The target was a polymerase nucleotidyl transferase domain-containing protein from Lachnospiraceae.

Target sequence: MDKKLVLRRFADDVINLLGTSLVKIILYGSYARGDFHENSDMDVMILTSLDDDGIRKIENSVYDIASDYELSENVHISVSIKNIDHFNYWLGALPYYDNVEKEGIVLVG

Starting minibinder sequence: SRERRLRRRLEMMMRFFEHLVDTYETAKRKKLDNADPLKAMVLELYDEAVDLFEEFAGGDADPDEVDALEDKMERYRRRLQ

Here is the predicted structure of the unmutated complex.
Amino acid sequence: MDKKLVLRRFADDVINLLGTSLVKIILYGSYARGDFHENSDMDVMILTSLDDDGIRKIENSVYDIASDYELSENVHISVSIKNIDHFNYWLGALPYYDNVEKEGIVLVG
Amino acid sequence: SRERRLRRRLEMMMRFFEHLVDTYETAKRKKLDNADPLKAMVLELYDEAVDLFEEFAGGDADPDEVDALEDKMERYRRRLQ
């Protein structure tokens, strides 16, 4: 299956799981920059309105979704799940978040 | 499987943790105002990583993989002191 289509389906599964608590899904890293190679992961950040306790309750379900695509399609999705206010607070101070903001492609949001 | 899921969580958490430690050390060296909040976040994340590591190590994980990860976590812990 085309990796772009897998990523779209992954995003749809996350929408179904998180509902109104989902704020954004951002593709970043080598696939967003276009400098990926055969073994590169697709790096995805999920920004949610859930607090840390809420994230802990759903994160295993998100990781299960990503793992299923790895098994069925041989597409490796590396998922990071962050609270939207936490992400915005640290923008400008964390190069990791700055790179997501600078190079990221918004898939949802 | 549970082991694959734990490995993935730990890998992503460690990747973020490594970036945070580097950011904290820079903030500390430059005496930036956000050094104390960064240290607090790094220490909290380290505690979470330890909990996840113990769950991973307590399962069916490869002992050599467990040992390598433990050594890595200890090296980062020493940098925080």
């Amino acid at each position: 299956m085309d990796k772009k289509l897998v990523l779209r389906r992954f995003a749809d599964d996350v929408i179904n799981l998180l509902g109104t608590s989902l704020v954004k899904i951002i593709l970043y890293g080598s696939y967003a920059r276009g400098d990926f190679h055969e073994n590169s992961d697709m790096d995805v950040m999920i920004l949610t309105s859930l607090d840390d306790d809420g994230i802990r309750k759903i994160e295993n379900s998100v990781y299960d979704i990503a793992s299923d695509y790895e098994l069925s399609e041989n597409v490796h999705i590396s998922v990071s799940i962050k609270n939207i206010d936490h992400f915005n607070y640290w923008l400008g101070a964390l190069p990791y978040y700055d790179n997501v903001e600078k190079e990221g492609i918004v898939l949802v949001g | 499987s549970r082991e694959r899921r734990l490995r993935r969580r730990l890998e992503m958490m460690m990747r973020f943790f490594e970036h945070l430690v580097d950011t904290y050390e820079t903030a500390k060296r430059k005496k930036l105002d956000n050094a104390d909040p960064l240290k607090a976040m790094v220490l909290e994340l380290y505690d979470e990583a330890v909990d996840l590591f113990e769950e991973f190590a307590g399962g069916d994980a490869d002992p050599d993989e467990v040992d390598a990860l433990e050594d890595k976590m200890e090296r980062y812990r020493r940098r925080l002191q």

All structures and binding changes described here were computational predictions, and none was measured in the laboratory.

With R9Y, the predicted affinity of the binder fell sharply, and the starting design remained the parent. Arg9, in the binder's first helix, had formed a salt bridge with target Glu59, hydrogen-bonded to Asn60 and packed against Glu59 and Tyr63. The variant could not be placed reliably on the target. Tyrosine has neither the charge nor the flexibility of arginine, which probably made it a poor partner for the glutamate.

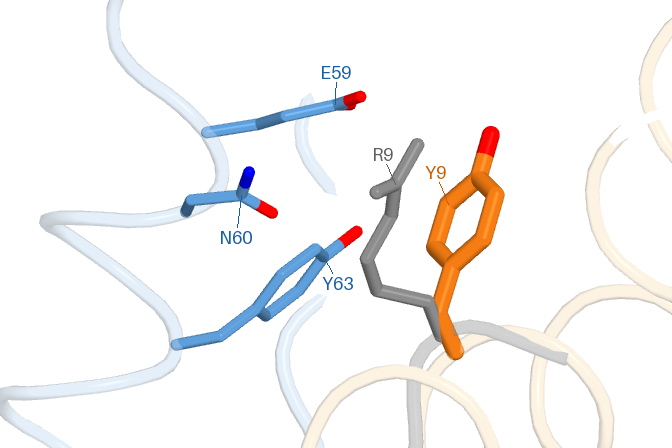
R9Y overlaid on the parent's pose near target Glu59, Asn60 and Tyr63, with the old side chain gray, the new one orange and target residues blue. The close-ups each come from a single predicted structure, whose polar contacts are dashed; some don't hold up in repeat predictions, and the text doesn't count them.

The predicted effect of T23A with N34W was strongly favorable, and this design became the parent. In the second helix, Trp34 packed against target Ala93, which asparagine had only grazed. In the first, Ala23 made only slight contact with target Leu94 and Pro95, whereas threonine had rested on Leu94. Elsewhere, binder Arg8 gained a hydrogen bond to target Ser67, while binder Arg4 lost its salt bridge to Glu70. The indole plausibly covered more of the nonpolar loop, but neither mutation was tested alone.

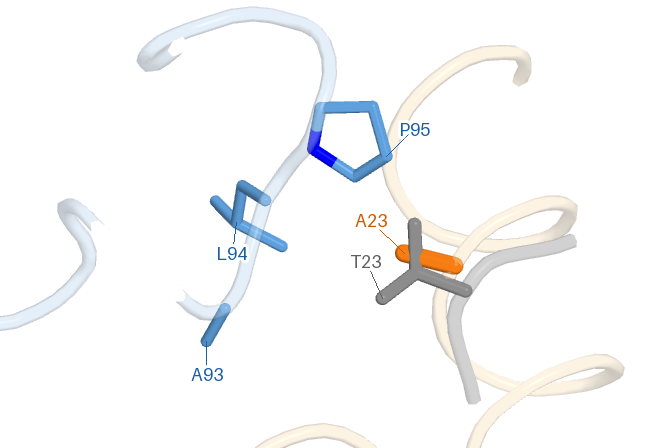
T23A beside target Ala93, Leu94 and Pro95.

With R9G, F16Y and E48L, predicted binding came out far weaker than for the parent, and no dependable complex emerged. The mutations removed the salt bridges from binder Arg9 to target Glu59 and from binder Glu48 to target Arg56. They also added a hydroxyl to Phe16, which had lain against target Lys82, Tyr96 and Tyr97. Any of these changes, or glycine's tendency to loosen a helix, could have contributed.

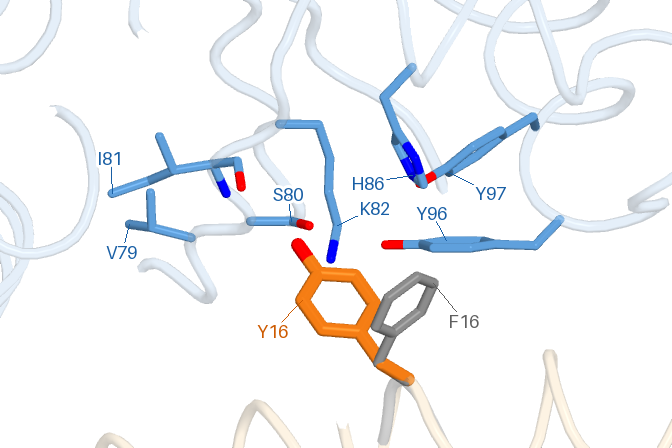
F16Y overlaid on the parent's pose, with target residues including Lys82, His86, Tyr96 and Tyr97.

For L38N, the prediction was a large loss of binding. Leu38, in the binder's second helix, had packed against target Trp90 and Leu94, and the variant's position on the target was uncertain. Asparagine is close to leucine in size, but burying its amide against these nonpolar side chains would probably cost hydrogen bonds to water without replacing them.

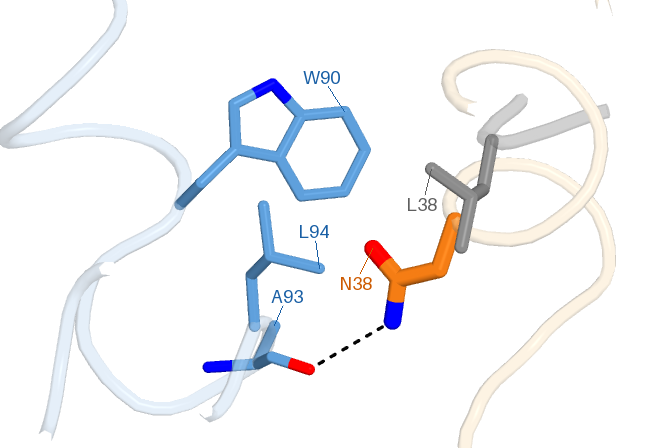
L38N with target Trp90, Ala93 and Leu94.

Benchmarked against the parent, the design carrying R8K, R15S and W34Y ranked lower for predicted binding. Binder Lys8 kept the salt bridge to target Glu70 and bonded to the Ile77 backbone, but lost arginine's contacts with Tyr63 and Ser67. Binder Ser15 retained neither the salt bridge to target Asp41 nor the hydrogen bond to Ser78. Tyr34 still packed on target Ala93 and added a bond to its backbone. The losses at positions 8 and 15 may have outweighed the new contacts.

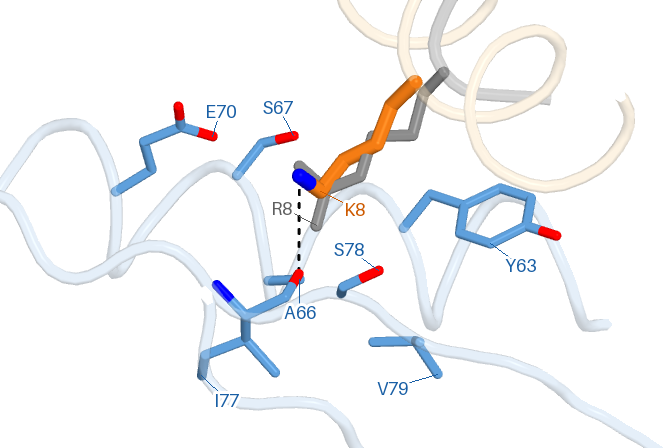
R8K among target residues including Tyr63, Ser67, Glu70 and Ile77.

Computationally, the binder carrying R9M and F16L bound far less favorably than the parent and had no well-defined placement. Methionine preserved much of Arg9's length but could not pair with the charge of target Glu59. Leucine offered less surface than Phe16 to target Lys82, Tyr96 and Tyr97. The two effects could not be separated.

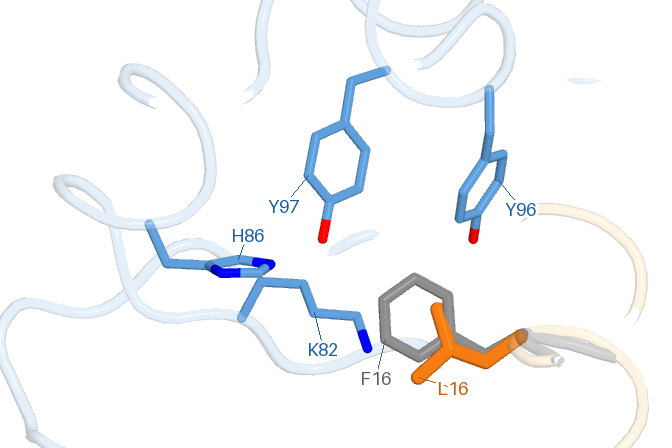
F16L overlaid on the parent's pose near target Lys82, His86, Tyr96 and Tyr97.

With R4I and A23M, the predicted affinity dropped steeply, and the model found no convincing complex. In the parent, binder Arg4 had only brushed target Ser67 and Leu71, and Ala23 had only brushed Leu94 and Pro95, so lost contacts explained little. Methionine might have crowded the target loop, although this was not tested separately.

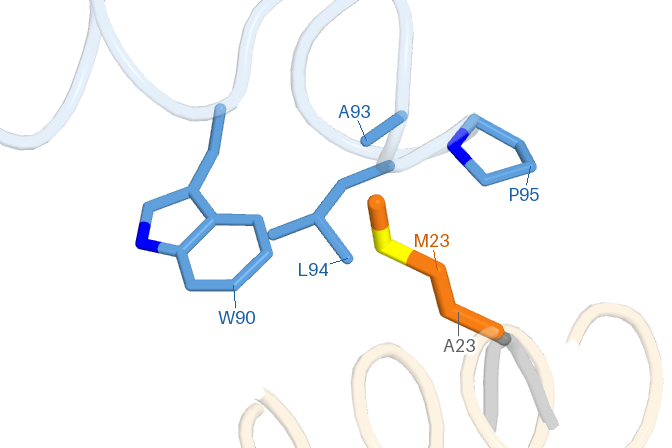
A23M overlaid on the parent's pose beside target Trp90, Ala93, Leu94 and Pro95.

The computed effect of R8A, R9L and L38Y on binding was strongly unfavorable. The binder lost the arginines that had paired with target Glu70 and Glu59 and flanked Tyr63. At position 38, a larger ring with a polar tip replaced the leucine against target Trp90 and Leu94. With no reliable structure for the variant, the loss could not be assigned to one site.

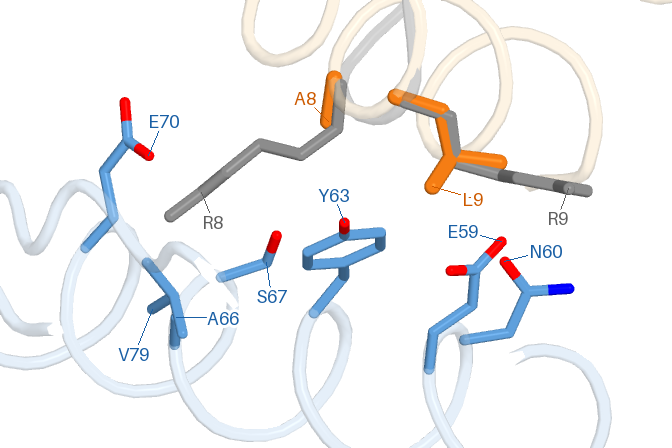
R9L and R8A overlaid on the parent's pose, with target residues including Glu59, Tyr63, Ser67 and Glu70.

With R15K, modelled binding came out stronger than for the parent, and the mutation was carried forward. Like arginine, Lys15 in the first helix formed a salt bridge with target Asp41 and a hydrogen bond with Ser78. The unchanged contacts did not explain the gain, though the compact ammonium group may have fitted this polar site more easily.

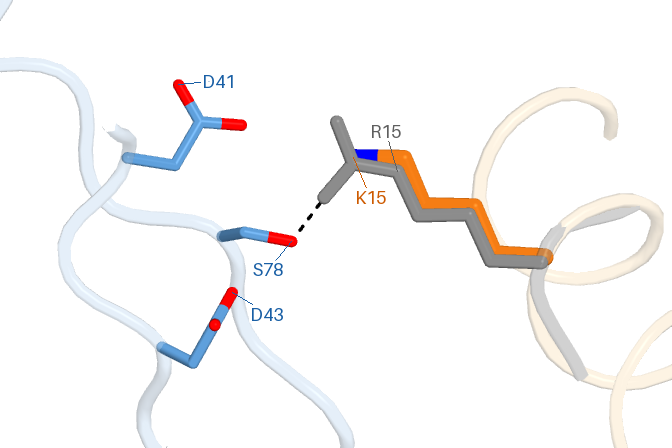
R15K with target Asp41, Asp43 and Ser78.

The binding prediction for M12D was a loss. Met12, in the binder's first helix, had packed against target Tyr63. Aspartate kept that contact and added hydrogen bonds to Tyr63, Ser78 and the Val79 backbone. Binder Arg9 gained a bond to target Asn60, while Arg8 lost its bond to Ser67. In this arrangement the carboxylate had no positive partner, so the new bonds may not have repaid the cost of removing it from water.

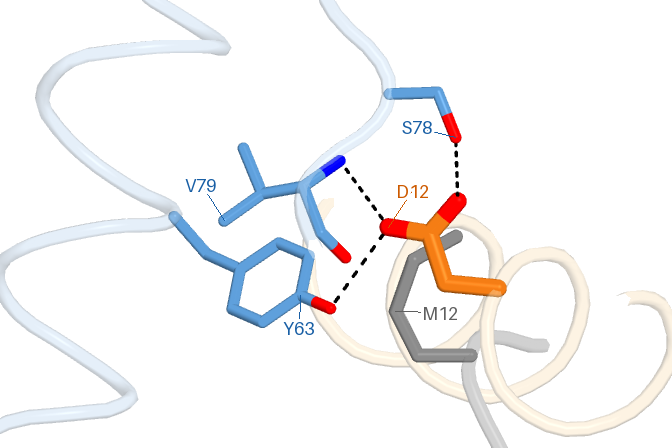
M12D with target Tyr63, Ser78 and Val79.

Compared with the parent, the E48S design ranked lower for predicted binding. Glu48, in the binder's second helix, had formed a salt bridge with target Arg56, whereas the short, neutral serine made no lasting contact. A new hydrogen bond from binder Arg4 to target Ser67 apparently did not compensate.

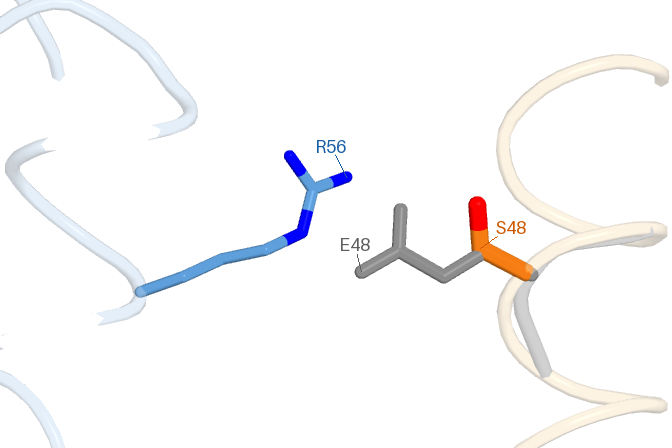
E48S near target Arg56.

In the model, the binder carrying L20V bound more favorably than the parent and replaced it. Val20, in the first helix, packed on target Leu94 as leucine had. Around it, binder Phe16 gained contact with target Leu94 and binder Pro37 with Trp90, while Leu38 lost contact with Leu94 and Met41 with His86. The smaller side chain may have let the helices settle differently over this nonpolar patch.

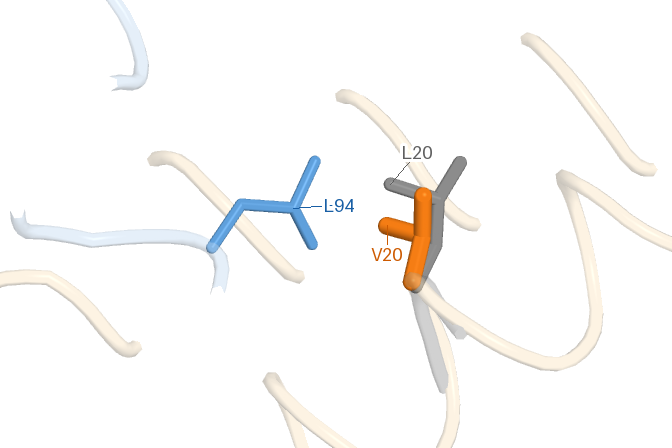
L20V against target Leu94.

With R9N, the predicted affinity fell. Binder Asn9 still packed on target Tyr63, but a neutral hydrogen bond replaced the salt bridge to Glu59. The mutation also removed a positive charge that had been close to target Arg56. Pairing with the glutamate therefore seemed to matter more than avoiding that repulsion.

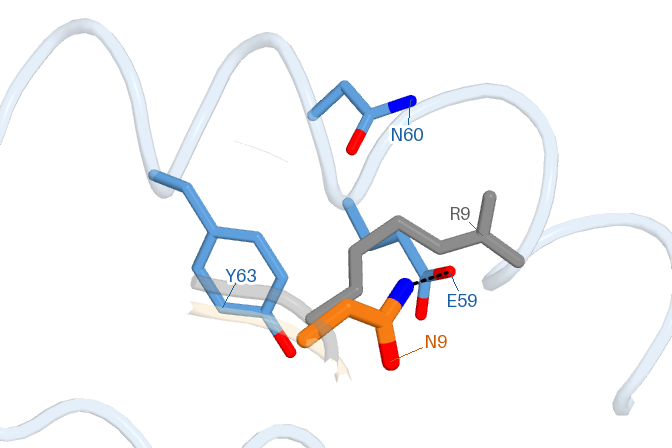
R9N with target Glu59, Asn60 and Tyr63.

Together, M12D, K28H and E55R had a strongly unfavorable predicted effect on binding and left the binder without a credible placement. Met12 had rested on target Tyr63, whereas binder Lys28 and Glu55 had made no persistent target contact. M12D alone had already been unfavorable in an earlier parent, but the contacts did not account for the larger decline here.

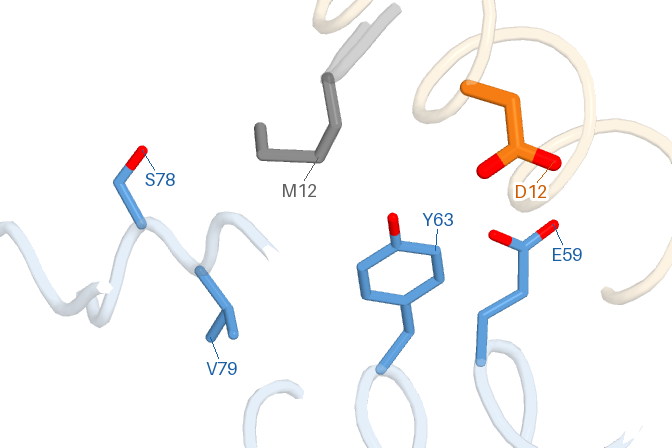
M12D overlaid on the parent's pose near target Glu59, Tyr63, Ser78 and Val79.

With R8Y, M12D and M41L, predicted binding came out stronger than for the parent, and all three mutations were retained. Binder Tyr8 exchanged arginine's salt bridge to target Glu70 for a hydrogen bond and packed broadly against Tyr63, Ala66, Ser67 and His76. Binder Asp12 now hydrogen-bonded to target Ser80 and formed a salt bridge with Lys82. Leu41 lay against target Trp90, as methionine had. Binder Arg4 bonded to target Ser67, and binder Glu11 to His76, although Glu11 also approached the like-charged Asp41. Finding a positive partner may have made Asp12 acceptable here, but no mutation could be credited individually.

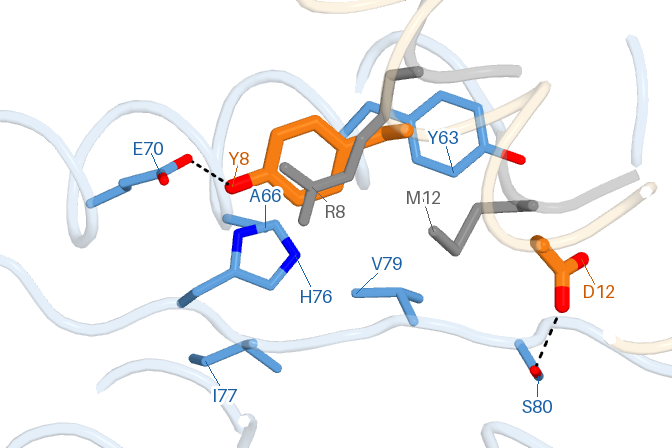
R8Y and M12D among target residues including Tyr63, Ala66, Glu70, His76 and Ser80.

For R9K, F17A and F53Y, the prediction was a loss of binding. Binder Lys9 preserved the salt bridge to target Glu59 and the packing on Tyr63, and positions 17 and 53 had no stable target contact before or after. The interface thus offered no clear explanation. Removing the Phe17 ring might have disturbed the binder's own packing.

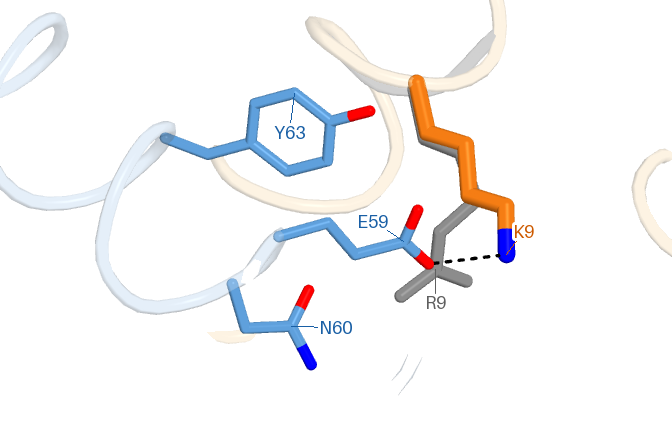
R9K with target Glu59, Asn60 and Tyr63.

Set against the parent, the design with R5K and Y8P ranked far lower for predicted binding and could not be positioned with confidence. Binder Arg5 had packed on target Asn60 and paired with Asp64, a charge interaction that lysine could in principle retain. Proline removed the Tyr8 ring from target Tyr63, Ala66, Ser67 and His76 and, lacking a backbone NH, could have distorted the first helix. It was the likelier cause.

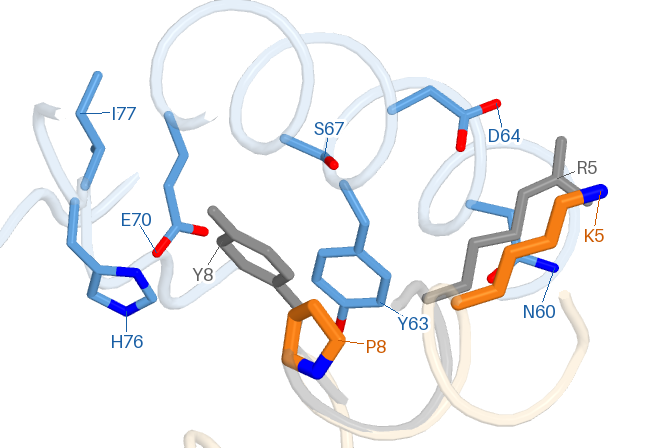
Y8P and R5K overlaid on the parent's pose, with target residues including Asn60, Tyr63, Asp64, Glu70 and His76.

Computationally, the binder carrying Y8N bound much less favorably than the parent. Asn8 touched only target Tyr63, giving up the packing on Ala66, Ser67 and His76 and the hydrogen bond to Glu70. The bonds from binder Arg4 to target Ser67 and from binder Glu11 to His76 also disappeared. This single mutation suggested that position 8 needed a side chain large enough to span the site.

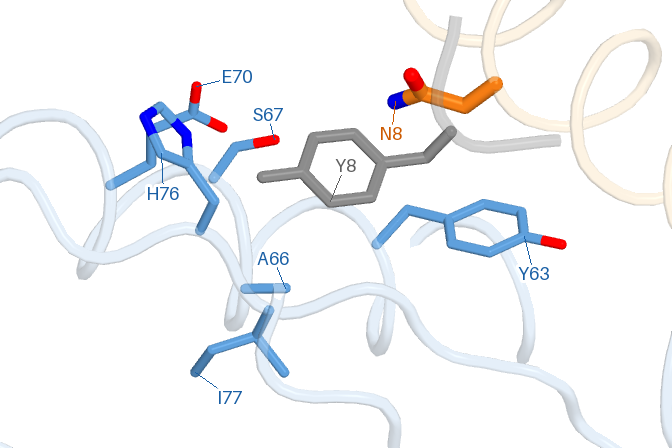
Y8N with target Tyr63, Ala66, Ser67, Glu70, His76 and Ile77.

With V21I, the predicted affinity stayed about where it was, and the parent was kept. Neither side chain at this first-helix position made sustained contact with the target. Binder Phe16 lost contact with target His86, with little apparent consequence.

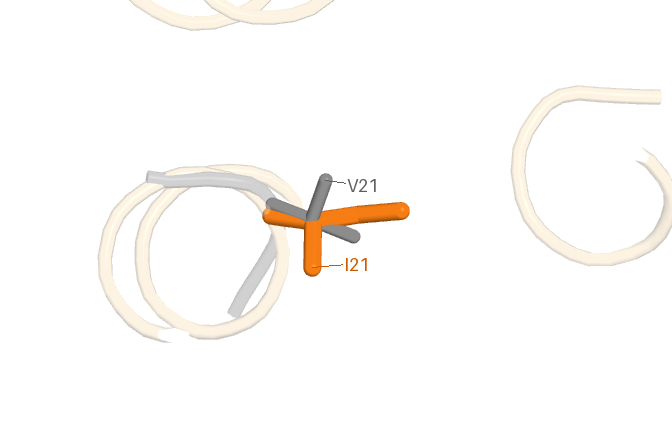
V21I, with no target residue close enough to be drawn.

The best design carried R8Y, M12D, R15K, L20V, T23A, N34W and M41L. Its interface was modelled with confidence, and its predicted binding was far better than that of the starting design.

Final sequence: SRERRLRYRLEDMMKFFEHVVDAYETAKRKKLDWADPLKALVLELYDEAVDLFEEFAGGDADPDEVDALEDKMERYRRRLQ

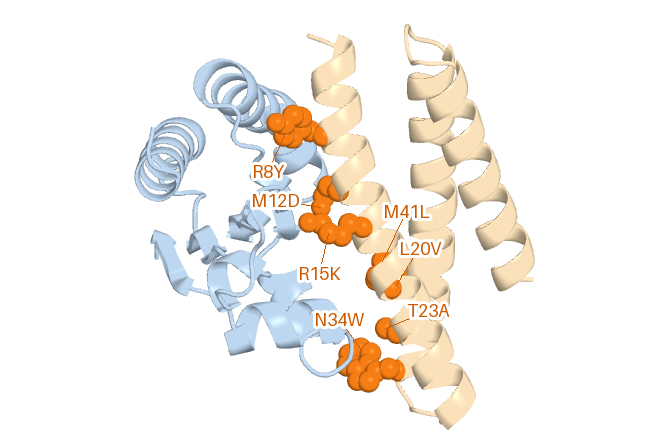
The final complex, with the target pale blue, the binder pale orange and side chains that differ from the start shown as orange spheres.

Overall, the predictions favored a binder that engaged both a polar region and a nonpolar patch of the target. Along the acidic target helix, binder Arg4, Arg5 and Arg9 paired with Glu70, Asp64 and Glu59, and Tyr8 provided a broad ring between Tyr63 and His76. Every design that replaced Arg9 had weaker predicted binding, although only tyrosine and asparagine were tested alone. Lysine was preferred to arginine at position 15, where it finally contacted target Tyr28, Asp43 and Ser78. Asp12 appeared in an improved design only alongside Tyr8 and Leu41, when it reached target Lys82. Glutamate was preferred to serine at position 48, although its salt bridge to target Arg56 was absent from the final model.

On the patch formed by target Tyr89, Trp90, Ala93, Leu94, Tyr96 and Tyr97, the predictions favored aromatic and nonpolar side chains. The best design used Phe16, His19, Trp34, Pro37, Leu38 and Leu41 there, with the smaller Val20 against Leu94 and alanine at position 23. They argued against a small polar residue at position 8 or 38, loss of the positive charge at position 9 and, less directly, proline within the first helix or a carboxylate at position 12 without a positive partner.